# Fitting a nanobody to a helix-turn-helix regulator

How does a binder cover an oily helical surface while accommodating the charged and polar groups around it? That is the problem posed by this site on a helix-turn-helix transcriptional regulator from Bacillaceae, and our binder is a nanobody.

Target sequence: MVHYEPSSFHLIREIKRMMTEKEYYFLLRRKKKITHIEIAKHIGCSQSLISRYERGNSDMSKIKIEKYRSYIDQK

Starting nanobody: QVQLQESGGGLVQPGGSLTLSCAASGYTKGIEWMGWFRQAPGKENEGVAAIDVEDNIITYADSVKGRFTISRDNAKDTVYLRMNSLKPEDTAIYYCASIHSFHTGYGSYTYWGQGTQVTVSS

Predicted complex (target, then binder):
Amino acid sequence: MVHYEPSSFHLIREIKRMMTEKEYYFLLRRKKKITHIEIAKHIGCSQSLISRYERGNSDMSKIKIEKYRSYIDQK
Amino acid sequence: QVQLQESGGGLVQPGGSLTLSCAASGYTKGIEWMGWFRQAPGKENEGVAAIDVEDNIITYADSVKGRFTISRDNAKDTVYLRMNSLKPEDTAIYYCASIHSFHTGYGSYTYWGQGTQVTVSS
Repeated sequence: MVHYEPSSFHLIREIKRMMTEKEYYFLLRRKKKITHIEIAKHIGCSQSLISRYERGNSDMSKIKIEKYRSYIDQK
Repeated sequence: QVQLQESGGGLVQPGGSLTLSCAASGYTKGIEWMGWFRQAPGKENEGVAAIDVEDNIITYADSVKGRFTISRDNAKDTVYLRMNSLKPEDTAIYYCASIHSFHTGYGSYTYWGQGTQVTVSS
């Protein structure tokens, strides 16, 4: 019997597929140790807005979401 | 560097239950995620459930939500997949995998076990 050995990229992609974009970036921010203060400063908003956005209690503008995600990706 | 050993597969009838386990050994300190993946004949390997080691955040494939439960024993570096209400389409080889450096993507690497067969048939 031949073992299928998926690549690291396949396995990571499958985990990402099982999450929403919001859940994915919440976890990635925490894994990279990026604080709400740090990212709020970068975006130009309050840290409470970041917290509420991540919890689903408030939304952010599309531009702020793009900055939030881009900052996490590049760190 | 990391070894993964799956167990608990078998033959069950539709509606039945199984619990899979995956014991990690070796240099386990660098593991960031552990998860269960499955492959049926002629199909692509697909994610089933995953748990991140640091925060124990859990995710599931839509096809298994409400039926499968992933859990982790922190003291033993072991993850479990409790599978209830099994259906014929759950038939597959189930693999445990560990994912290192998940957030870096490019520099990440994975280990996975030999798999355990789950067959759901009347």

Nothing here is measured in a laboratory: every structure and every verdict comes from a computational prediction. Each mutant is compared with the parent, meaning the best design so far. Mutations are always in the binder.

## CDR2 and CDR3 against the helices

Q: Binder Ile57 in CDR2 rests on target Phe26 and Leu27, while Gly105 in CDR3 grazes target Phe9. What does I57V/G105P do?

A: It ranks better and becomes the parent. Val57 and Pro105 keep the same partners. Elsewhere, binder Glu32 replaces Asp52 in a salt bridge to target Lys31, Asp55 reaches target Leu27, and Thr59 gains a hydrogen bond to the backbone of target Met19. Proline may steady the loop, or valine may let CDR2 settle differently, but their effects cannot be separated.

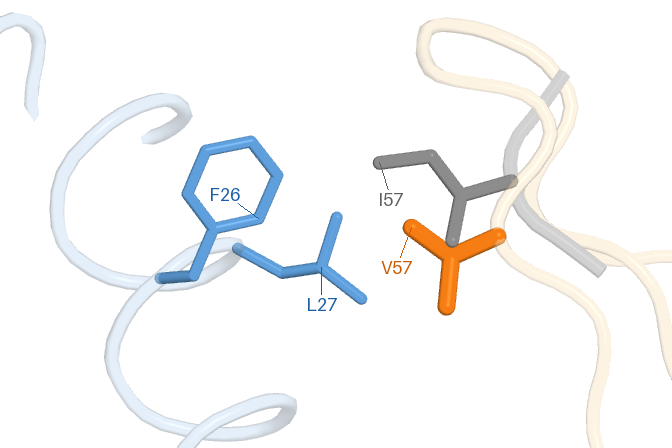
The I57V mutation beside target Phe26 and Leu27, with the old side chain gray, the new one orange and target residues blue. Dashes in these pictures mark polar contacts in a single prediction; the text follows the consensus of the predictions, so the two can differ.

Q: His103 in CDR3 lies against target Leu27, Leu28 and Lys31. How does H103F fare?

A: This mutation is predicted to strengthen binding, and it is kept. Phe103 retains those contacts and adds target Tyr24, although binder Thr59 loses its packing against target Met19. A nonpolar ring probably suits this patch better than histidine, whose nitrogens are costly to take out of water.

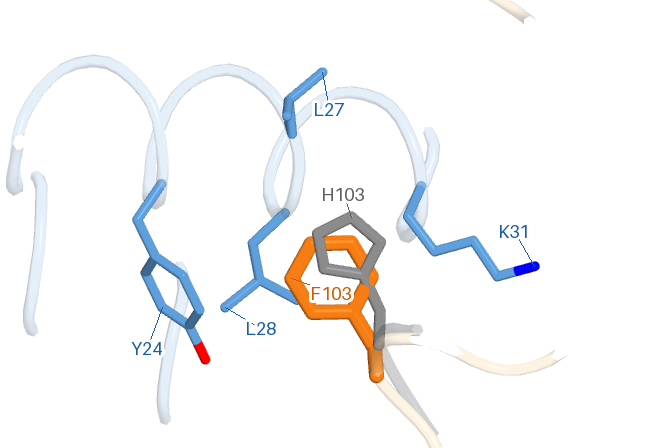
H103F among target Tyr24, Leu27, Leu28 and Lys31.

Q: Tyr106, further along CDR3, has no consistent contact with the target. What follows from Y106P?

A: The change is predicted to be neutral, so the parent stays. Pro106 brushes target Phe9, and binder Thr110 gains a backbone hydrogen bond to target Ser8. The tyrosine ring apparently contributes little in this parent.

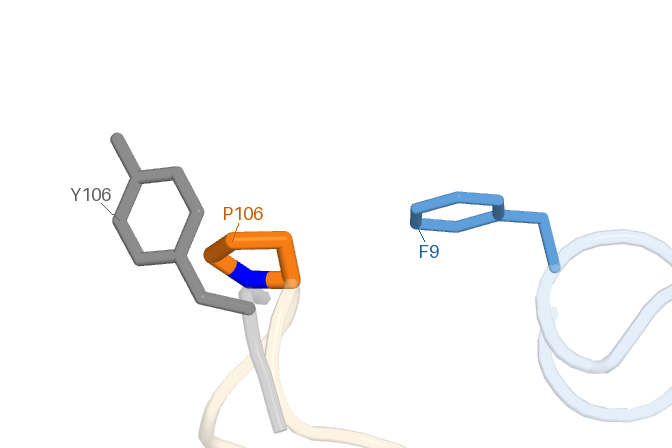
Y106P near target Phe9.

Q: Ala97, at the base of CDR3, only grazes target Leu11, while Phe103 covers the target patch from Tyr24 to Lys31. What about A97L/F103V?

A: The mutant ranks far worse and is dropped. The model cannot place it reliably, so there are no new contacts to read. Valine may be too short to replace the ring, leucine may crowd the loop's base, or both.

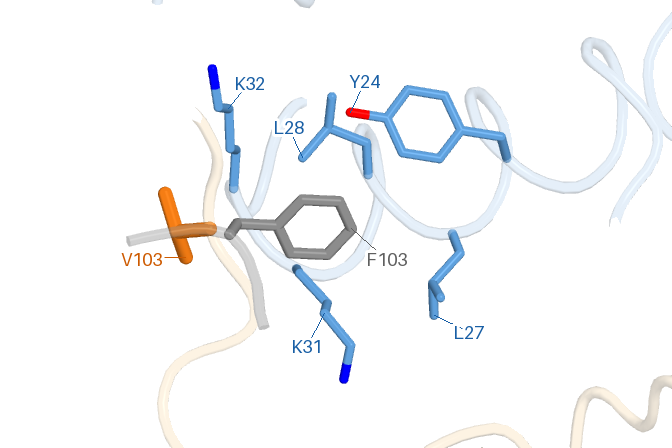
F103V with target Tyr24, Leu27, Leu28, Lys31 and Lys32.

Q: Asp55 in CDR2 lies along target Phe26, Leu27 and Arg30, forming a salt bridge with the arginine. Binder Ala97 and Tyr109 lightly touch target Leu11 and Ser8, respectively. Where does D55L/A97R/Y109I land?

A: It comes out behind in the prediction and is set aside. Leu55 now meets target Lys31, Arg97 lies against target Leu11, and Ile109 reaches target Val2. Binder Asp52 and Glu54 gain salt bridges to target lysines, while Glu32 loses its own. Giving up the Arg30 pairing could be costly, as could putting a charge beside a leucine.

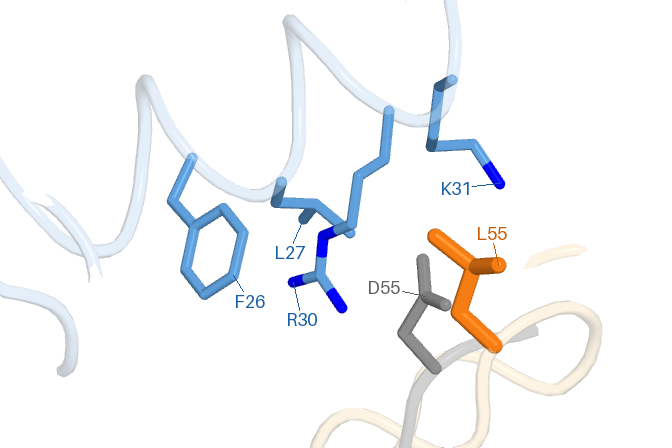
D55L with target Phe26, Leu27, Arg30 and Lys31.

Q: Thr59 in CDR2 hydrogen-bonds to the backbone of target Met18 and Met19. In CDR3, Phe103 touches target Tyr24 and its neighbours, and Ser108 makes a backbone hydrogen bond to target Ser8. What comes of T59S/F103Y/S108T?

A: By the model, this mutant is less likely to bind, and the parent stands. Ser59 still touches target Met18 but loses the hydrogen bonds, Tyr103 loses target Tyr24, and Thr108 trades its bond for contact with target Ile12. Each mutation looks conservative, yet each removes an interaction that may matter.

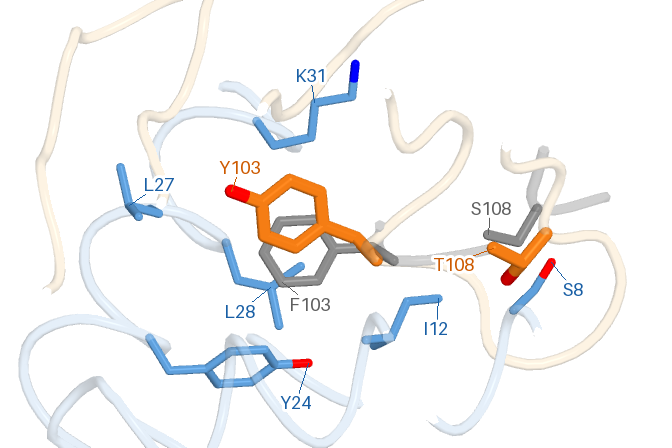
F103Y and S108T with target Ser8, Ile12, Tyr24, Leu27, Leu28 and Lys31.

Q: In CDR3, Ser101 skims target Ile12, Ser108 bonds to target Ser8, and Tyr109 grazes that same serine. How does S101L/S108N/Y109S compare?

A: It ranks about the same and is not kept. Leu101 and Asn108 make only glancing contact, but binder Ser109 and Gly107 form backbone hydrogen bonds to target Ser8, and Pro105 settles against target Phe9 and Ile12. The loop seems to exchange one hold for an equivalent one.

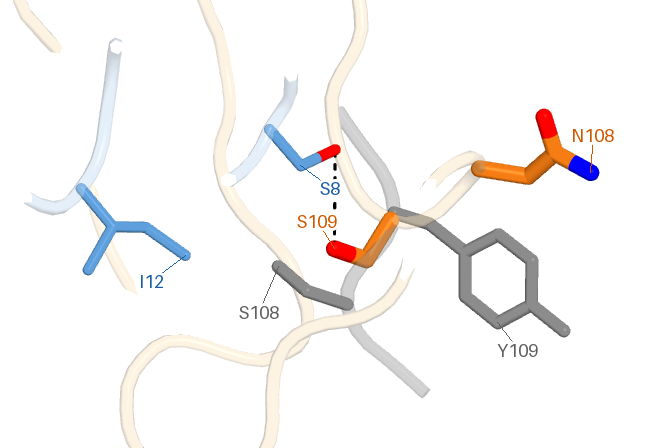
Y109S and S108N near target Ser8 and Ile12.

Q: Glu32 in CDR1 forms a salt bridge with target Lys31, Glu54 in CDR2 brushes target Arg30, and Phe103 spans target Tyr24, Leu27, Leu28 and Lys31. What is the effect of E32Y/E54D/F103Y?

A: It is predicted to weaken binding greatly and is discarded. Binder Tyr32 leans on target Lys31 while Asp54 takes over the salt bridge. Tyr103 leaves the leucines for target Lys31 and Lys32, hydrogen-bonding to the former's backbone, and CDR2 loses target Glu23 and Phe26. Both mutants containing Tyr103 fall behind, which suggests that its hydroxyl fits this patch poorly, though neither isolates it.

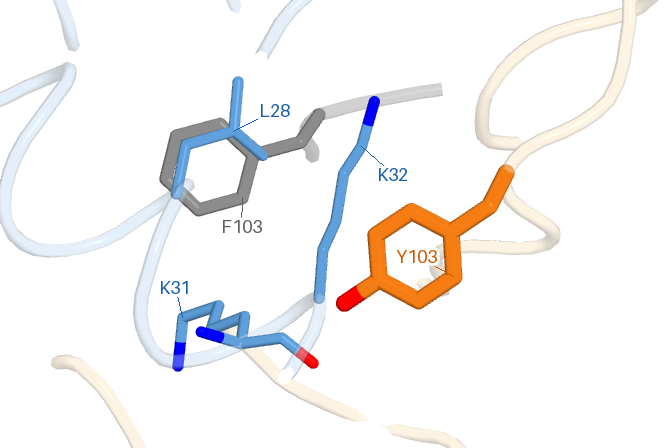
F103Y with target Leu28, Lys31 and Lys32, the old binder laid onto the new pose.

## Around target Ser8 and Ile15

Q: Within CDR3, Ile99 sits against target Ile12 and Ile15, Gly107 has no regular partner, and Thr110 touches target Leu11 and hydrogen-bonds to target Ser8. What happens with I99L/G107R/T110S?

A: The mutant comes out ahead in the prediction and is the new parent. Leu99 contacts target Ser8, Leu11 and Ile12, Ser110 touches Ser8 without the hydrogen bond, and Arg107 finds no lasting contact. Binder Ser108 adds a hydrogen bond to target Ser8, and Pro105 gains target Ile12. The loop plausibly seats better as a whole, with no single mutation clearly responsible.

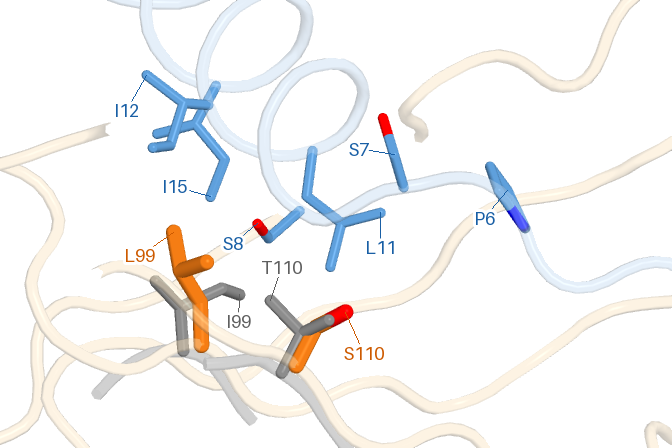
I99L and T110S with target Pro6, Ser7, Ser8, Leu11, Ile12 and Ile15.

Q: Trp33 in CDR1 covers target Ile15, Met19 and Leu27. Binder Asp55 pairs with target Arg30, and Ser101 skims target Ile12. How does W33F/D55E/S101N do?

A: The combination is predicted to be neutral, leaving the parent in place. The new residues keep the old partners, presumably because a ring still covers the hydrophobic patch and an acid still meets the arginine.

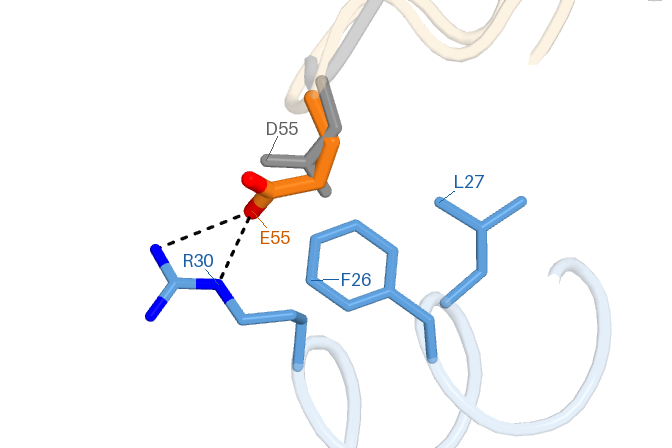
D55E beside target Phe26, Leu27 and Arg30.

Q: Binder Tyr109 makes only light contact with target Ser8. What does Y109K bring?

A: It ranks level with the parent and is not carried forward. Lys109 touches that serine just as lightly. Since a ring can give way to a charge, this side chain probably does little at the interface.

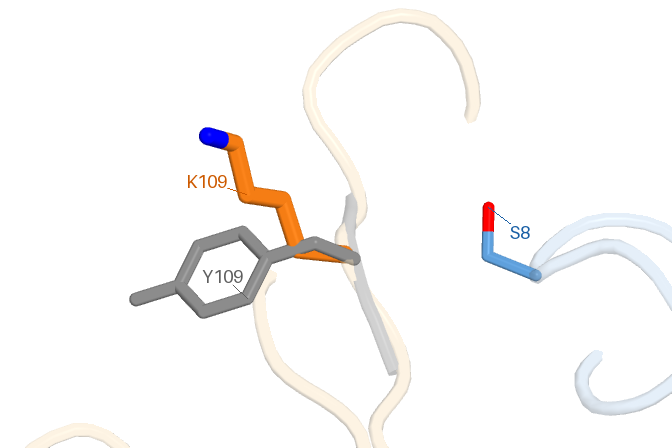
Y109K near target Ser8.

Q: Ala50 in CDR2 sits against target Ile15. Binder Thr59 touches target Met18 and Met19, bonding to the former's backbone, and Pro105 rests on target Phe9 and Ile12. What should we expect of A50D/T59I/P105L?

A: This mutant is far less likely to bind, by the model, and is dropped. No dependable arrangement of the complex emerges, so contacts cannot explain the result. Burying an acid against isoleucine, removing the threonine hydroxyl and loosening the loop are all possible causes.

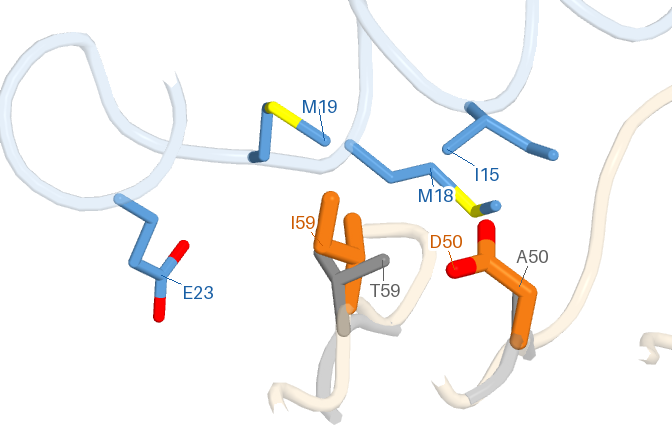
T59I and A50D laid onto the earlier design's pose, with target Ile15, Met18, Met19 and Glu23.

Q: Binder Trp33 lies over target Ile15, Met19 and Leu27, and Ser108 hydrogen-bonds to target Ser8 through both backbone and side chain. What about W33F/S108A?

A: The pair is predicted to be deleterious, so the parent remains. Phe33 keeps its partners, though binder Phe102 loses target Met19. Ala108 merely brushes target Ser8 and Ile12, while binder Ser110 picks up a backbone bond to that serine. Because W33F is tolerated in other company, suspicion falls on the lost Ser108 bonds, without proof.

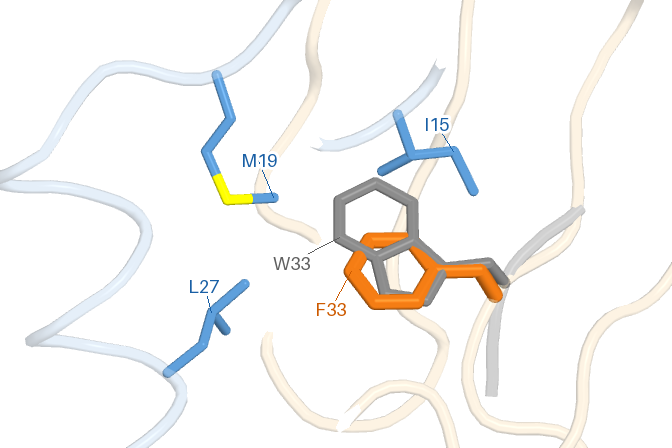
W33F against target Ile15, Met19 and Leu27.

Q: Binder Trp33 covers that same hydrophobic patch, Asp55 pairs with target Arg30, and Ser110 touches target Ser8. Where does W33L/D55L/S110L rank?

A: Far behind the parent, which is retained. The binder shifts on the target: Leu33 has no stable contact, Leu55 touches target Arg30 with no salt bridge, and Leu110 meets target Leu11. Binder Asn45 and Ala50 also lose target His10 and Ile15, respectively. Hydrophobicity alone seems a poor substitute for a broad ring and a matched charge.

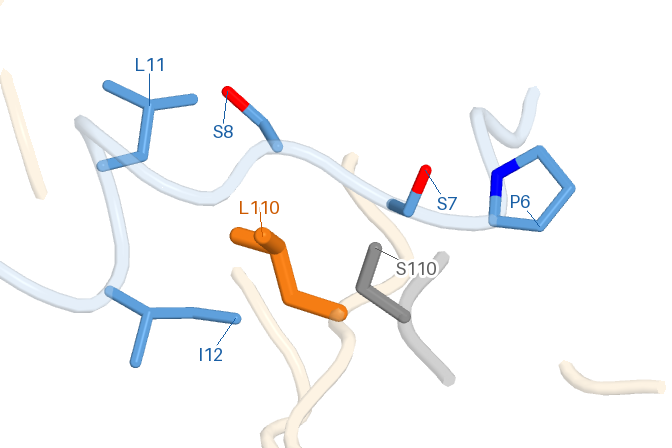
S110L with target Pro6, Ser7, Ser8, Leu11 and Ile12.

## Along CDR2

Q: Binder Ala50 touches target Ile15, and Asp55 contacts target Phe26 and Leu27 while pairing with Arg30. What does A50L/D55A do?

A: It is predicted to weaken binding and is not kept. Leu50 adds target Met18, but Ala55 retains only an uncharged contact with target Arg30, and binder Asn45 loses its packing against target His10. The missing acid is a plausible cause, consistent with both D55L mutants, although bulk at position 50 may contribute.

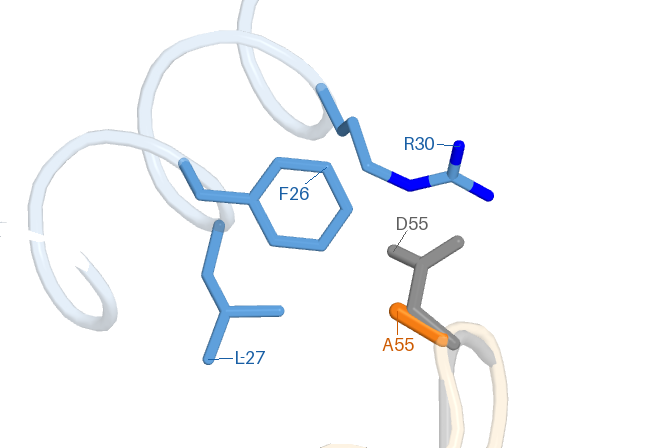
D55A beside target Phe26, Leu27 and Arg30.

Q: Binder Ile58 just reaches target Glu23. How does I58T compare?

A: The prediction comes out even, and the parent is unchanged. Thr58 is equally peripheral, which probably explains the tolerance. Binder Asn45 and Asp52 lose packing against target His10 and Leu27, respectively, at no evident cost.

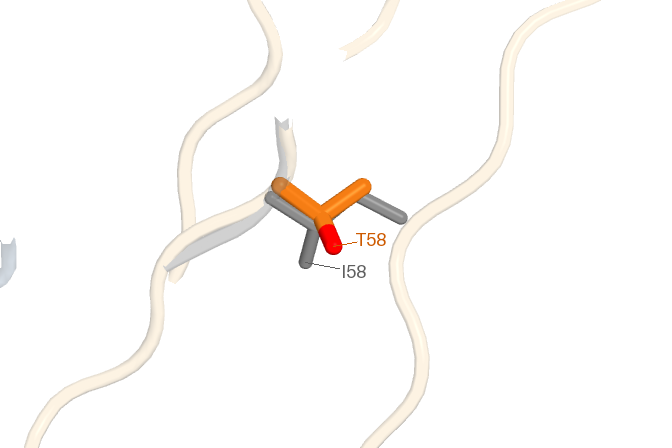
I58T, with no target residue close enough to be drawn.

Q: Binder Asp52 lies against target Leu27, Asp55 pairs with target Arg30, and Ser101 grazes target Ile12. What is the result of D52A/D55E/S101N?

A: The set is predicted to be beneficial and is adopted. Each new residue keeps its predecessor's contacts, while binder Leu99 loses target Leu11, so contacts alone do not explain the gain. D55E and S101N also appear in a neutral mutant, which points tentatively to D52A. Alanine may spare the cost of holding a charge against target Leu27.

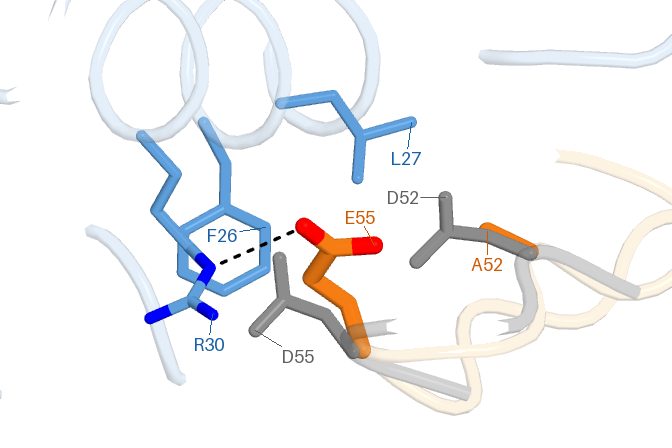
D55E and D52A with target Phe26, Leu27 and Arg30.

## The whole interface

That last mutant is the best design overall. It carries D52A/D55E/I57V/I99L/S101N/H103F/G105P/G107R/T110S, ranks far better than the start, and has a confidently predicted interface.

Final nanobody: QVQLQESGGGLVQPGGSLTLSCAASGYTKGIEWMGWFRQAPGKENEGVAAIAVEENVITYADSVKGRFTISRDNAKDTVYLRMNSLKPEDTAIYYCASLHNFFTPYRSYSYWGQGTQVTVSS

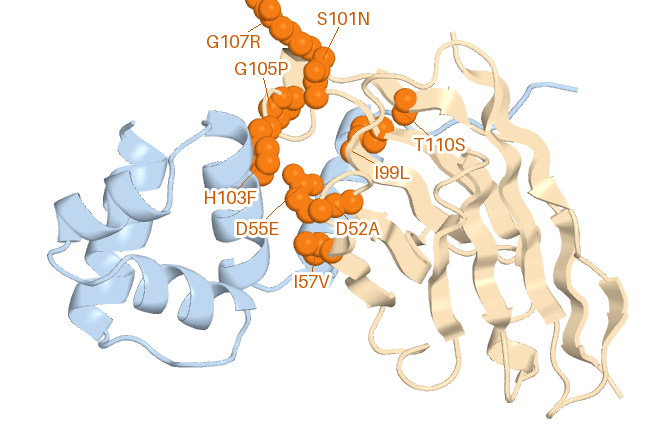
The final complex, with the target pale blue, the binder pale orange and side chains that differ from the start as orange spheres.

The predictions favor aromatic cover for the target's hydrophobic helices. The clearest case is binder Phe103 against target Tyr24, Leu27 and Leu28. Binder Trp33 and Phe102 cover target Ile15 and Met19, with phenylalanine tolerated at position 33 in one combination. Leu99 and Pro105 of CDR3 meet target Ile12, while compact Ala50, Ala52 and Val57 line CDR2. The binder's framework also contributes through Phe37, Asn45, Gly47 and Trp112, which these mutants leave untested.

Around that core, the model favors matched polar groups: an acid at binder position 55 for target Arg30, Glu32 for target Lys31, Thr59 for the backbone of target Met18 and Met19, and Ser108 for target Ser8. Binder positions 58, 106 and 109 appear more forgiving.

The warnings are less certain, because all come from combined mutations. The predictions disfavor designs that put valine or tyrosine at binder position 103, remove the ring at 33 or the acid at 55, replace Thr59, or bring bulk or charge to positions 50 and 97.